Student: The target is a VOC family protein from a Gammaproteobacteria bacterium, possibly just one domain of it: MIKLEHANISATDAEAMTRFITSAFPDFHVRGEGLDSYGRPWRHVGNDEFYIAIQTVPTKLERKPYGNDTGLNHLGWEVDDVTTLEARMRAAGYEPNLKANEHPARQRVYFYDPDGNDWEFVEYTTSDVHERNDYSDAHK

The starting binder is a nanobody, numbered sequentially along its chain: QVQLQESGGGLVQPGGSLRLSCAASGTTSISYLAGWYRQAPGKERELVASIFSDDYTNYAESVEGRFTISRDNVKNTLYLQMNSLKPEDTAMYYCRDFVRGSWGQGTQVTVSS

Folding the sequences together gives this model.
């Protein structure tokens, strides 16, 4: 069986990024931290199943998601209750961006993290794969 | 489970001050993200302030500079210091644990001459 075991990101402020991640995923916590072989700080924030590895770097790259440069635009995260997640993220001081189109089988919200990376959170209202994967024009 | 209980509301004149407290009971501490909402008559509940366990804070624009949120992790208590109170601050104030989703019962703050 293949599962996504972790994602690795660079961040300029590990505390700010940890606050973002734990606000989005309330069962996540710092699993470990230390210095790599080059003396750079690292931190793993996750639960028993999955984690996000943070490497602390001094400089933020000037790249906008969805522009003309190659790179990751976002990861999509399936969550049980996107409305509760949105309320918690707003209480933590984050504002959603306004990218979601209406879809009958899902609700979505997007947040930029402290370094400007985009995160998508999605709740599906059905387990039917044909409804979840409906790409007709009425469901864009 | 955590139960939250607010106190410290009351009647105060414009320009006055109040300090709200929110005590947690039960076997667990207030989670790492908690804060205060308020609801004025006929209006929707709005976030006033929030605080992380490392004391990182966020404030609504309408209260920034006048209200101060704090927490005491040893006493398991959340505070809201409200200064320079205005009639517009009249509301029922609720504390909330944003990780567990718990609410308090609320405490009334009334600002009038």
């Amino acid at each position: 069986m293949i599962k996504l075991e972790h994602a690795n990101i660079s961040a300029t402020d590990a505390e700010a990024m940890t606050r973002f991640i734990t606000s989005a995923f309330p069962d996540f916590h710092v699993r470990g931290e230390g210095l790599d072989s080059y003396g750079r700080p690292w931190r793993h924030v996750g639960n028993d199943e999955f984690y996000i590895a943070i490497q602390t770097v001094p400089t933020k790259l000037e790249r906008k998601p969805y522009g003309n440069d190659t790179g990751l635009n976002h990861l999509g995260w399936e969550v049980d209750d996107v409305t509760t997640l949105e309320a918690r993220m707003r209480a933590a001081g984050y504002e959603p961006n306004l990218k979601a189109n209406e879809h009958p089988a899902r609700q979505r919200v997007y947040f930029y993290d402290p370094d400007g990376n985009d995160w998508e959170f999605v709740e599906y209202t059905t387990s039917d794969v044909h409804e979840r994967n409906d790409y007709s024009d009425a469901h864009k | 489970q955590v139960q939250l209980q607010e106190s410290g509301g009351g009647l105060v004149q414009p320009g006055g001050s109040l300090r709200l407290s929110c005590a947690a009971s039960g076997t667990t501490s207030i989670s790492y993200l908690a804060g205060w909402y308020r609801q004025a008559p006929g209006k929707e509940r709005e976030l006033v302030a929030s605080i992380f366990s490392d004391d990182y804070t966020n404030y609504a624009e309408s209260v920034e500079g006048r209200f101060t949120i704090s927490r005491d992790n040893v006493k398991n208590t959340l505070y809201l210091q409200m200064n320079s109170l205005k009639p517009e601050d009249t509301a029922m104030y609720y504390c909330r644990d944003f990780v567990r989703g718990s609410w308090g019962q609320g405490t009334q703050v009334t600002v009038s001459s």

How does it sit?

Tutor: Every structure and binding outcome here is a computer prediction, not a measurement. The binder gathers around the target's helical A91 and A92. Its framework L47 and CDR3 F98 lie against A91, while L33 in CDR1 and F52 in CDR2 lie against A92. S50 and N58, also in CDR2, hydrogen-bond to the backbone of A91 and A92, respectively.

Along another helical stretch, the target's R19 meets the binder's F52, D54 and Y56, and its T22 meets Y32. Each new design mutates the incumbent, the best binder so far.

Student: Binder L33 touches target A92, and F52 touches both R19 and A92. Is L33Y with F52M bad news for binding?

Tutor: Yes, the prediction is bad news. The binder has no reliable placement. Tyrosine may crowd the alanine, or methionine may lack the ring's flat surface; the pair cannot tell us which.

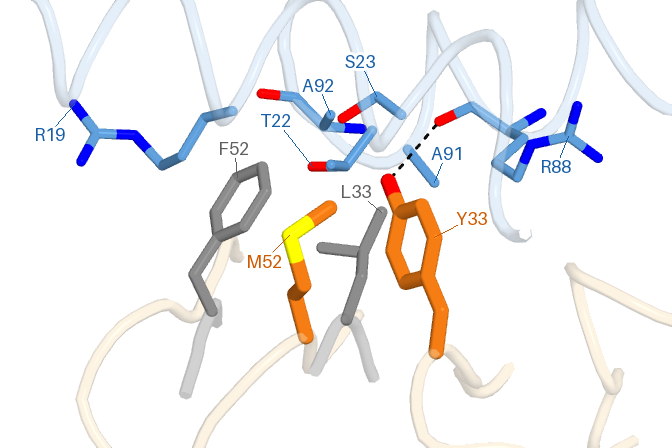
L33Y and F52M near target R19, R88, A91 and A92, with old side chains gray, new ones orange and target residues blue. The close-ups each come from a single predicted structure, whose polar contacts are dashed; the text follows the consensus of the predictions, so the two can differ.

Student: Binder N58 bonds to A92's backbone and touches G93. Is N58H, with F52I at the R19 and A92 contact, an upgrade?

Tutor: No, a predicted downgrade, with no trustworthy pose. Histidine may misplace the hydrogen bond, and branched isoleucine may fit poorly where a ring lay.

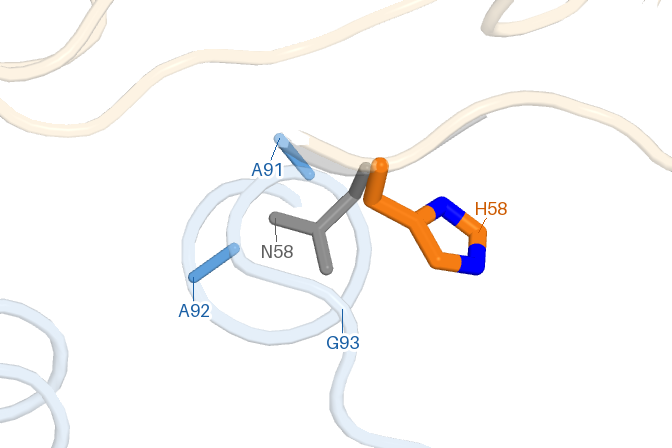
N58H overlaid on the incumbent's pose, near target A91, A92 and G93.

Student: Binder F98 rests on A91. Does F98W leave binding unchanged?

Tutor: No, predicted binding goes down, and the docking becomes uncertain. The larger ring plausibly lacks room against the helix.

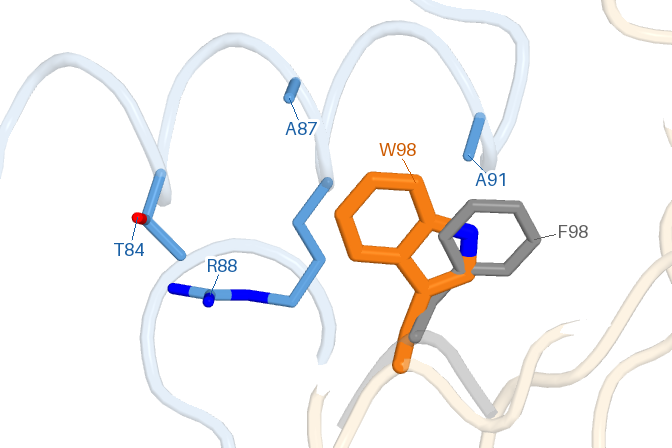
F98W near target T84, A87, R88 and A91.

Student: Neither I30 in CDR1 nor D55 in CDR2 steadily touches the target. What's the verdict on I30S with D55G?

Tutor: Unfavorable: weaker predicted binding, and no settled pose. Contacts don't explain it, though either mutation could alter a loop's shape.

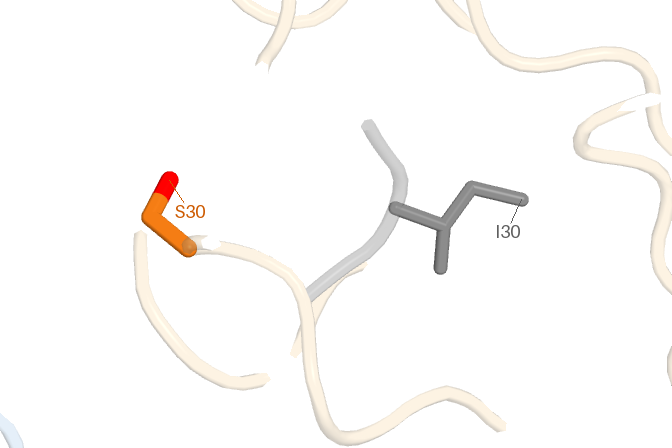
I30S overlaid on the incumbent's pose, with no target residue close enough to draw.

Student: Binder D54 forms a salt bridge with R19 but sits near the target's similarly negative E15. Does D54L improve on the incumbent?

Tutor: No, predicted binding declines, without a dependable pose. Leucine removes both repulsion and attraction, and the attraction seems to matter more.

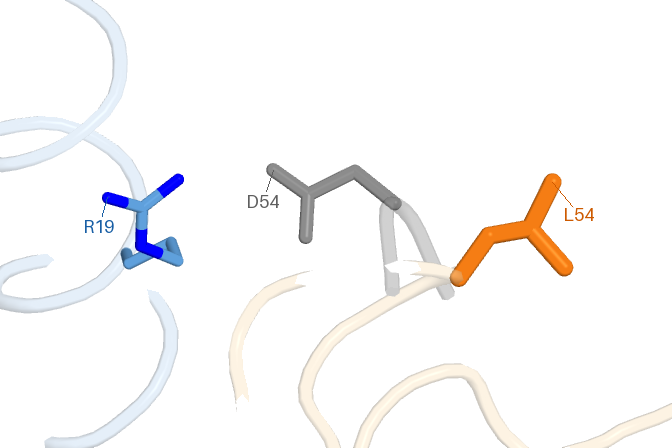
D54L overlaid on the incumbent's pose, beside target R19.

Student: Back to the binder's L33, against A92. Any benefit from L33Q alone?

Tutor: None, it's a predicted liability, and the binder's position is unresolved. A polar amide probably makes a poor partner for alanine's methyl group.

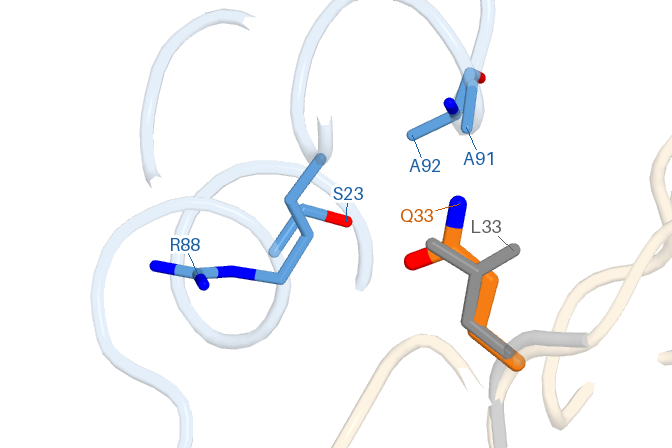
L33Q overlaid on the incumbent's pose, near target S23, R88, A91 and A92.

Student: Binder Y32 leans on T22 and bonds to its backbone, while F52 covers R19 and A92. Is Y32Q with F52N bad news?

Tutor: Yes, computed binding is weaker, with no convincing arrangement. Two aromatic rings become amides at once, so the lost packing might matter at either site.

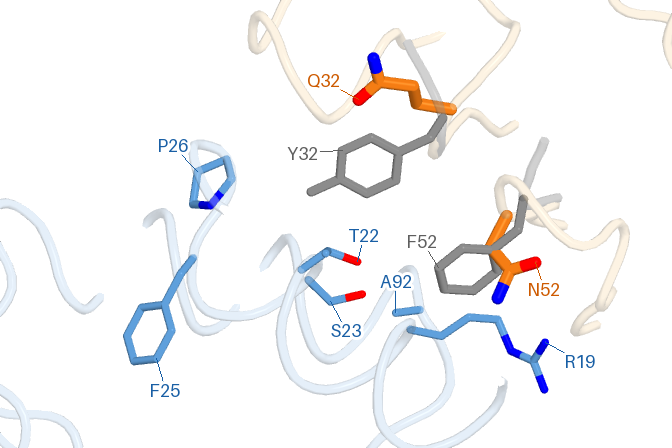
Y32Q and F52N overlaid on the incumbent's pose, near target R19, T22, P26 and A92.

Student: Is L33M with F52Y an upgrade for the binder's pair on A92?

Tutor: No, it's predicted to be a downgrade. Even these mild mutations leave the pose in doubt. Perhaps the fit is too snug for a longer chain or an added hydroxyl.

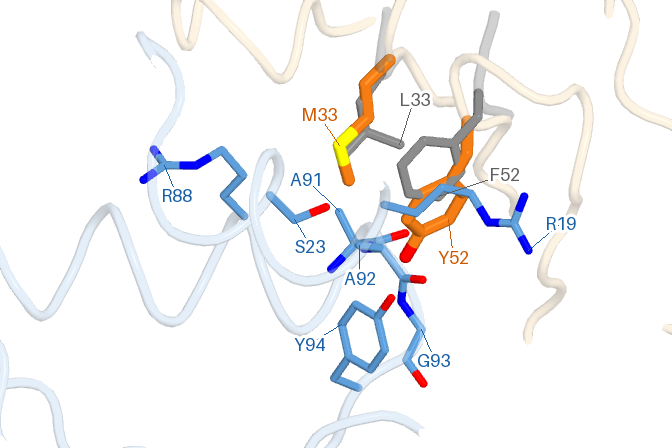
L33M and F52Y overlaid on the incumbent's pose, near target R19, R88, A91 and A92.

Student: Binder D54 pairs with R19, and F98 touches A91. Does D54L with F98I leave binding unchanged?

Tutor: No, modelled binding drops, and no clear pose emerges. D54L already loses alone, so this says little about isoleucine.

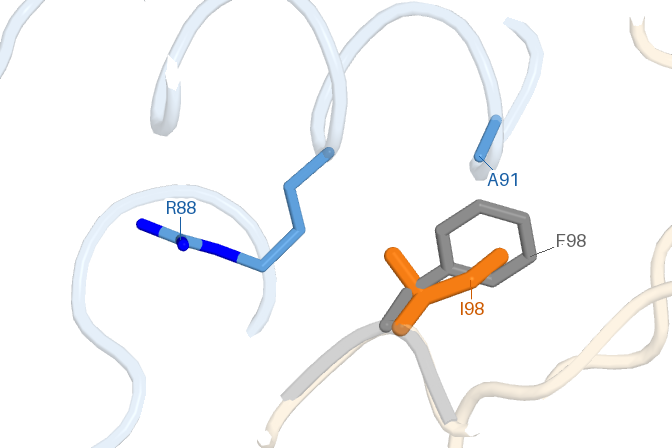
F98I overlaid on the incumbent's pose, near target R88 and A91.

Student: Binder S50 hydrogen-bonds to A91's backbone. What's the verdict on S50E?

Tutor: Unfavorable, with weaker binding expected and no firm placement. Glutamate is longer and charged, and it likely cannot replace serine as a donor to a backbone carbonyl.

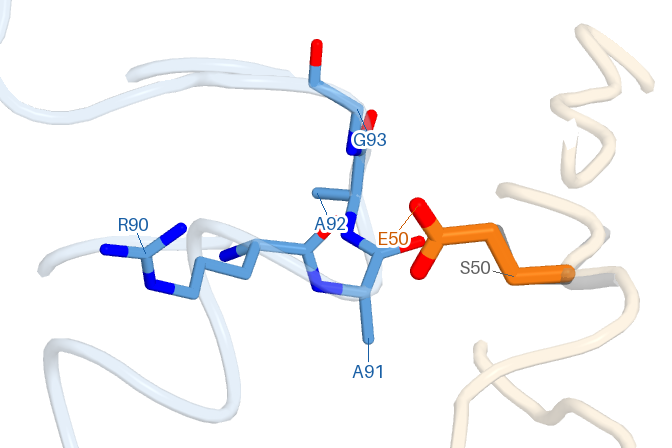
S50E overlaid on the incumbent's pose, near target R90, A91, A92 and G93.

Student: Take the binder's D54 again, bridging to R19 near E15. Does D54G improve binding?

Tutor: No, it declines in the prediction, and the pose is unreliable. Both leucine and glycine lose here, which points to the missing charge rather than size.

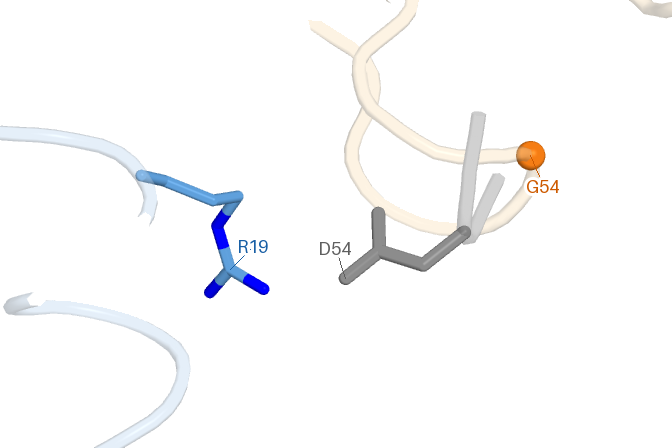
D54G overlaid on the incumbent's pose, beside target R19.

Student: Binder Y32 touches and bonds to T22, while D55 has no lasting contact. Any benefit from Y32Q with D55G?

Tutor: Yes, a large predicted benefit, and this design becomes the incumbent. Q32 only grazes the target's T22 and P26, G55 makes no steady contact, and the binder's V99 in CDR3 now rests on P26.

Shedding the ring may let the binder settle differently, or glycine may ease the CDR2 turn. Neither is isolated, so neither gets the credit. Both appear in earlier losing pairs, which suggests their partners there, F52N and I30S, may be the trouble.

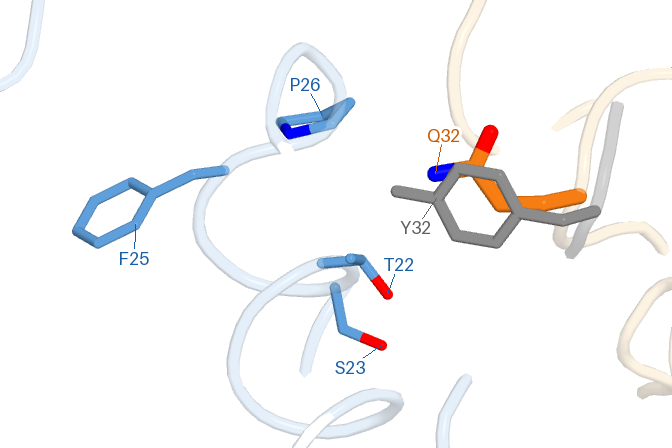
Y32Q near target T22, S23, F25 and P26.

Student: Carrying Y32Q and D55G forward, consider the binder's S31 in CDR1, which has no steady target contact. Is S31I bad news?

Tutor: Yes, predicted binding is weaker. Isoleucine finds no regular partner either, so the contacts offer no explanation.

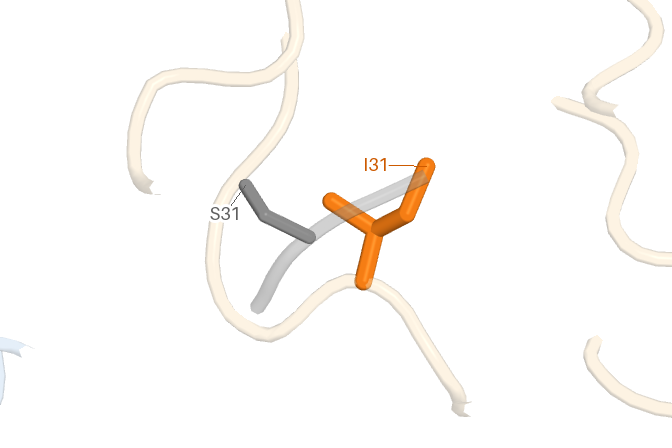
S31I, with no target residue close enough to draw.

Student: Its neighbor I30 also stays off the target. Is I30S alone an upgrade?

Tutor: No, a large predicted downgrade, and the pose is no longer dependable. Isoleucine may brace CDR1 from within, which would also fit the earlier loss with I30S.

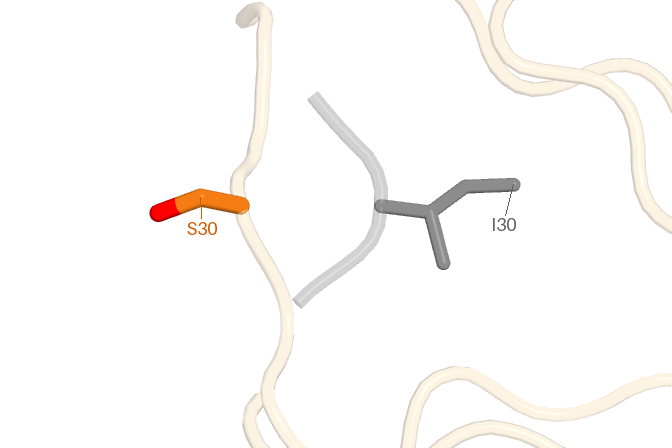
I30S overlaid on the incumbent's pose, with no target residue in drawing range.

Student: Binder Y56 lies on R19, and V99 on P26. Does Y56W with V99M leave binding unchanged?

Tutor: No, computed binding goes down. W56 still lies on R19, and M99 keeps P26 while also reaching R88. The contacts don't account for the loss, though either larger side chain might strain the fit.

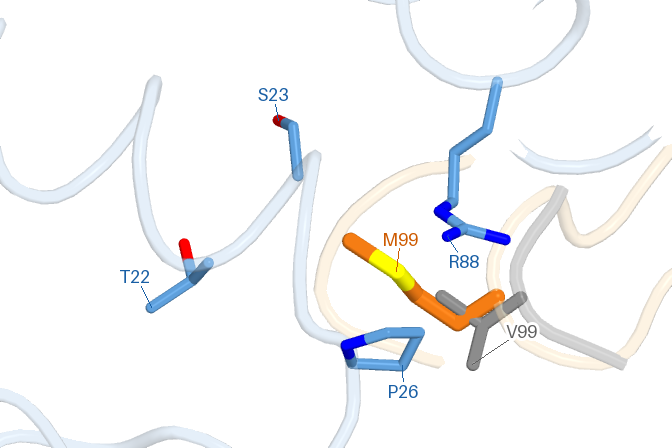
V99M near target T22, S23, P26 and R88.

Student: Binder N58 bonds to A92's backbone beside G93, and F98 sits on A91. What's the verdict on N58K with F98M?

Tutor: Strongly unfavorable: much weaker predicted binding, and no credible pose. Lysine may overshoot the backbone bond, and methionine may cover A91 less well than a ring. Either could be responsible.

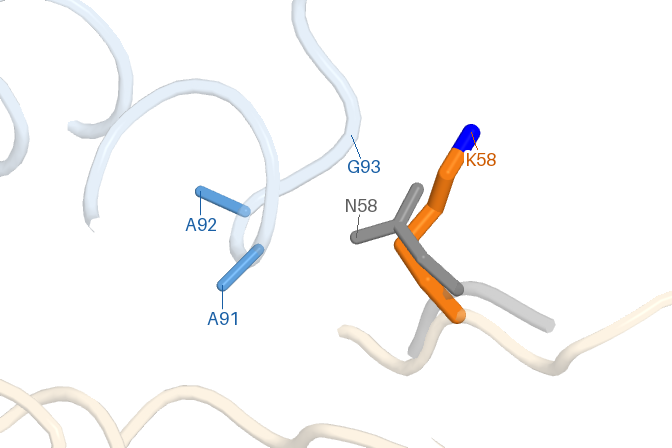
N58K near target A91, A92 and G93.

Student: With D54 holding R19 and N58 holding A92's backbone, does D54W plus N58D improve the binder?

Tutor: No, predicted binding declines sharply, and the placement is uncertain. Tryptophan cannot form the salt bridge, and aspartate lacks asparagine's hydrogen-bond donor, so both anchors may be gone.

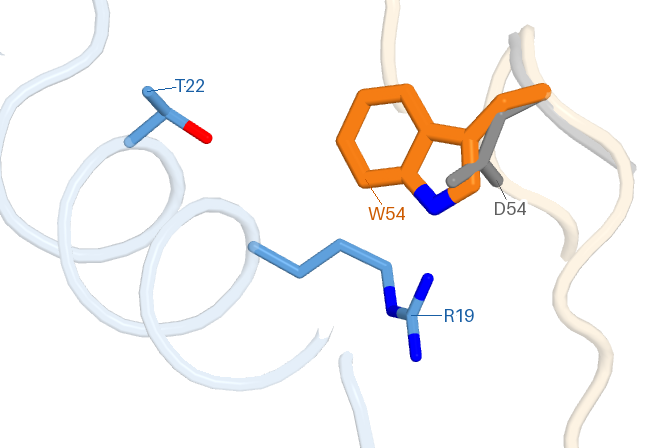
D54W overlaid on the incumbent's pose, near target R19 and T22.

Student: Binder Y56 rests on R19. Any benefit from Y56M alone?

Tutor: Yes, a predicted benefit, making this the incumbent. M56 keeps the R19 contact. Elsewhere, the binder's L33 now touches R88, S50 presses against A91, and F98 gains a backbone hydrogen bond with R88. Flexible methionine may follow arginine's long side chain more easily than a rigid ring, letting the binder seat closer.

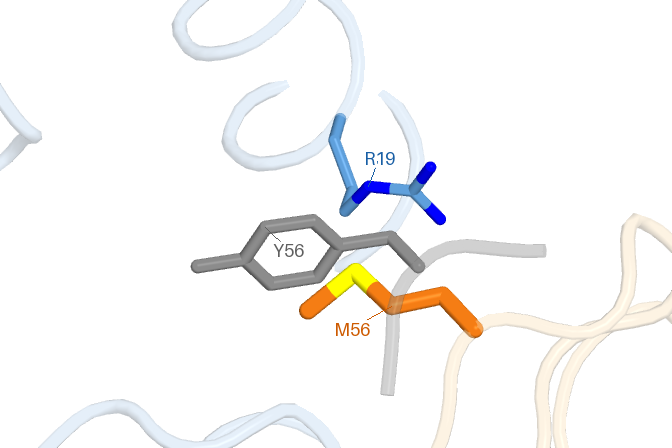
Y56M beside target R19.

Student: Which design is best overall?

Tutor: That one, carrying Y32Q, D55G and Y56M. It is predicted to bind far better than the start, with moderate confidence in the interface. Its sequence is: QVQLQESGGGLVQPGGSLRLSCAASGTTSISQLAGWYRQAPGKERELVASIFSDGMTNYAESVEGRFTISRDNVKNTLYLQMNSLKPEDTAMYYCRDFVRGSWGQGTQVTVSS

In this complex, the binder's Q32 lies against the target's P26 and bonds to its backbone. F98 spans A87, R88 and A91, L33 spans R88, A91 and A92, and N58 bonds to the backbone of both alanines.

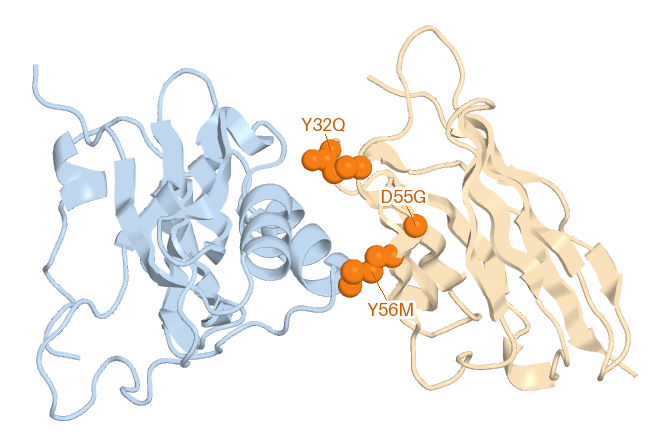
The whole final complex, with the target pale blue, the binder pale orange and side chains that differ from the start as orange spheres.

Student: So what does this target want from a binder?

Tutor: The predictions favor close-fitting nonpolar side chains around its A91 and A92: the binder's L33, F52 and F98, alongside L47, which is never varied. They also favor compact, neutral hydrogen-bonding groups for the backbone there, as in S50 and N58. The evidence for F52 and N58 is less direct, since they change only in pairs.

At the target's R19, they favor a negative charge at binder position 54 and flexible methionine at 56. At P26, the favored design offers Q32 and V99, with Q32 supported only in combination with G55.

They argue against enlarging F98, making L33 polar, putting glutamate at 50, removing D54's charge or placing isoleucine at 31. They also favor keeping I30, even though it makes no steady contact with the target.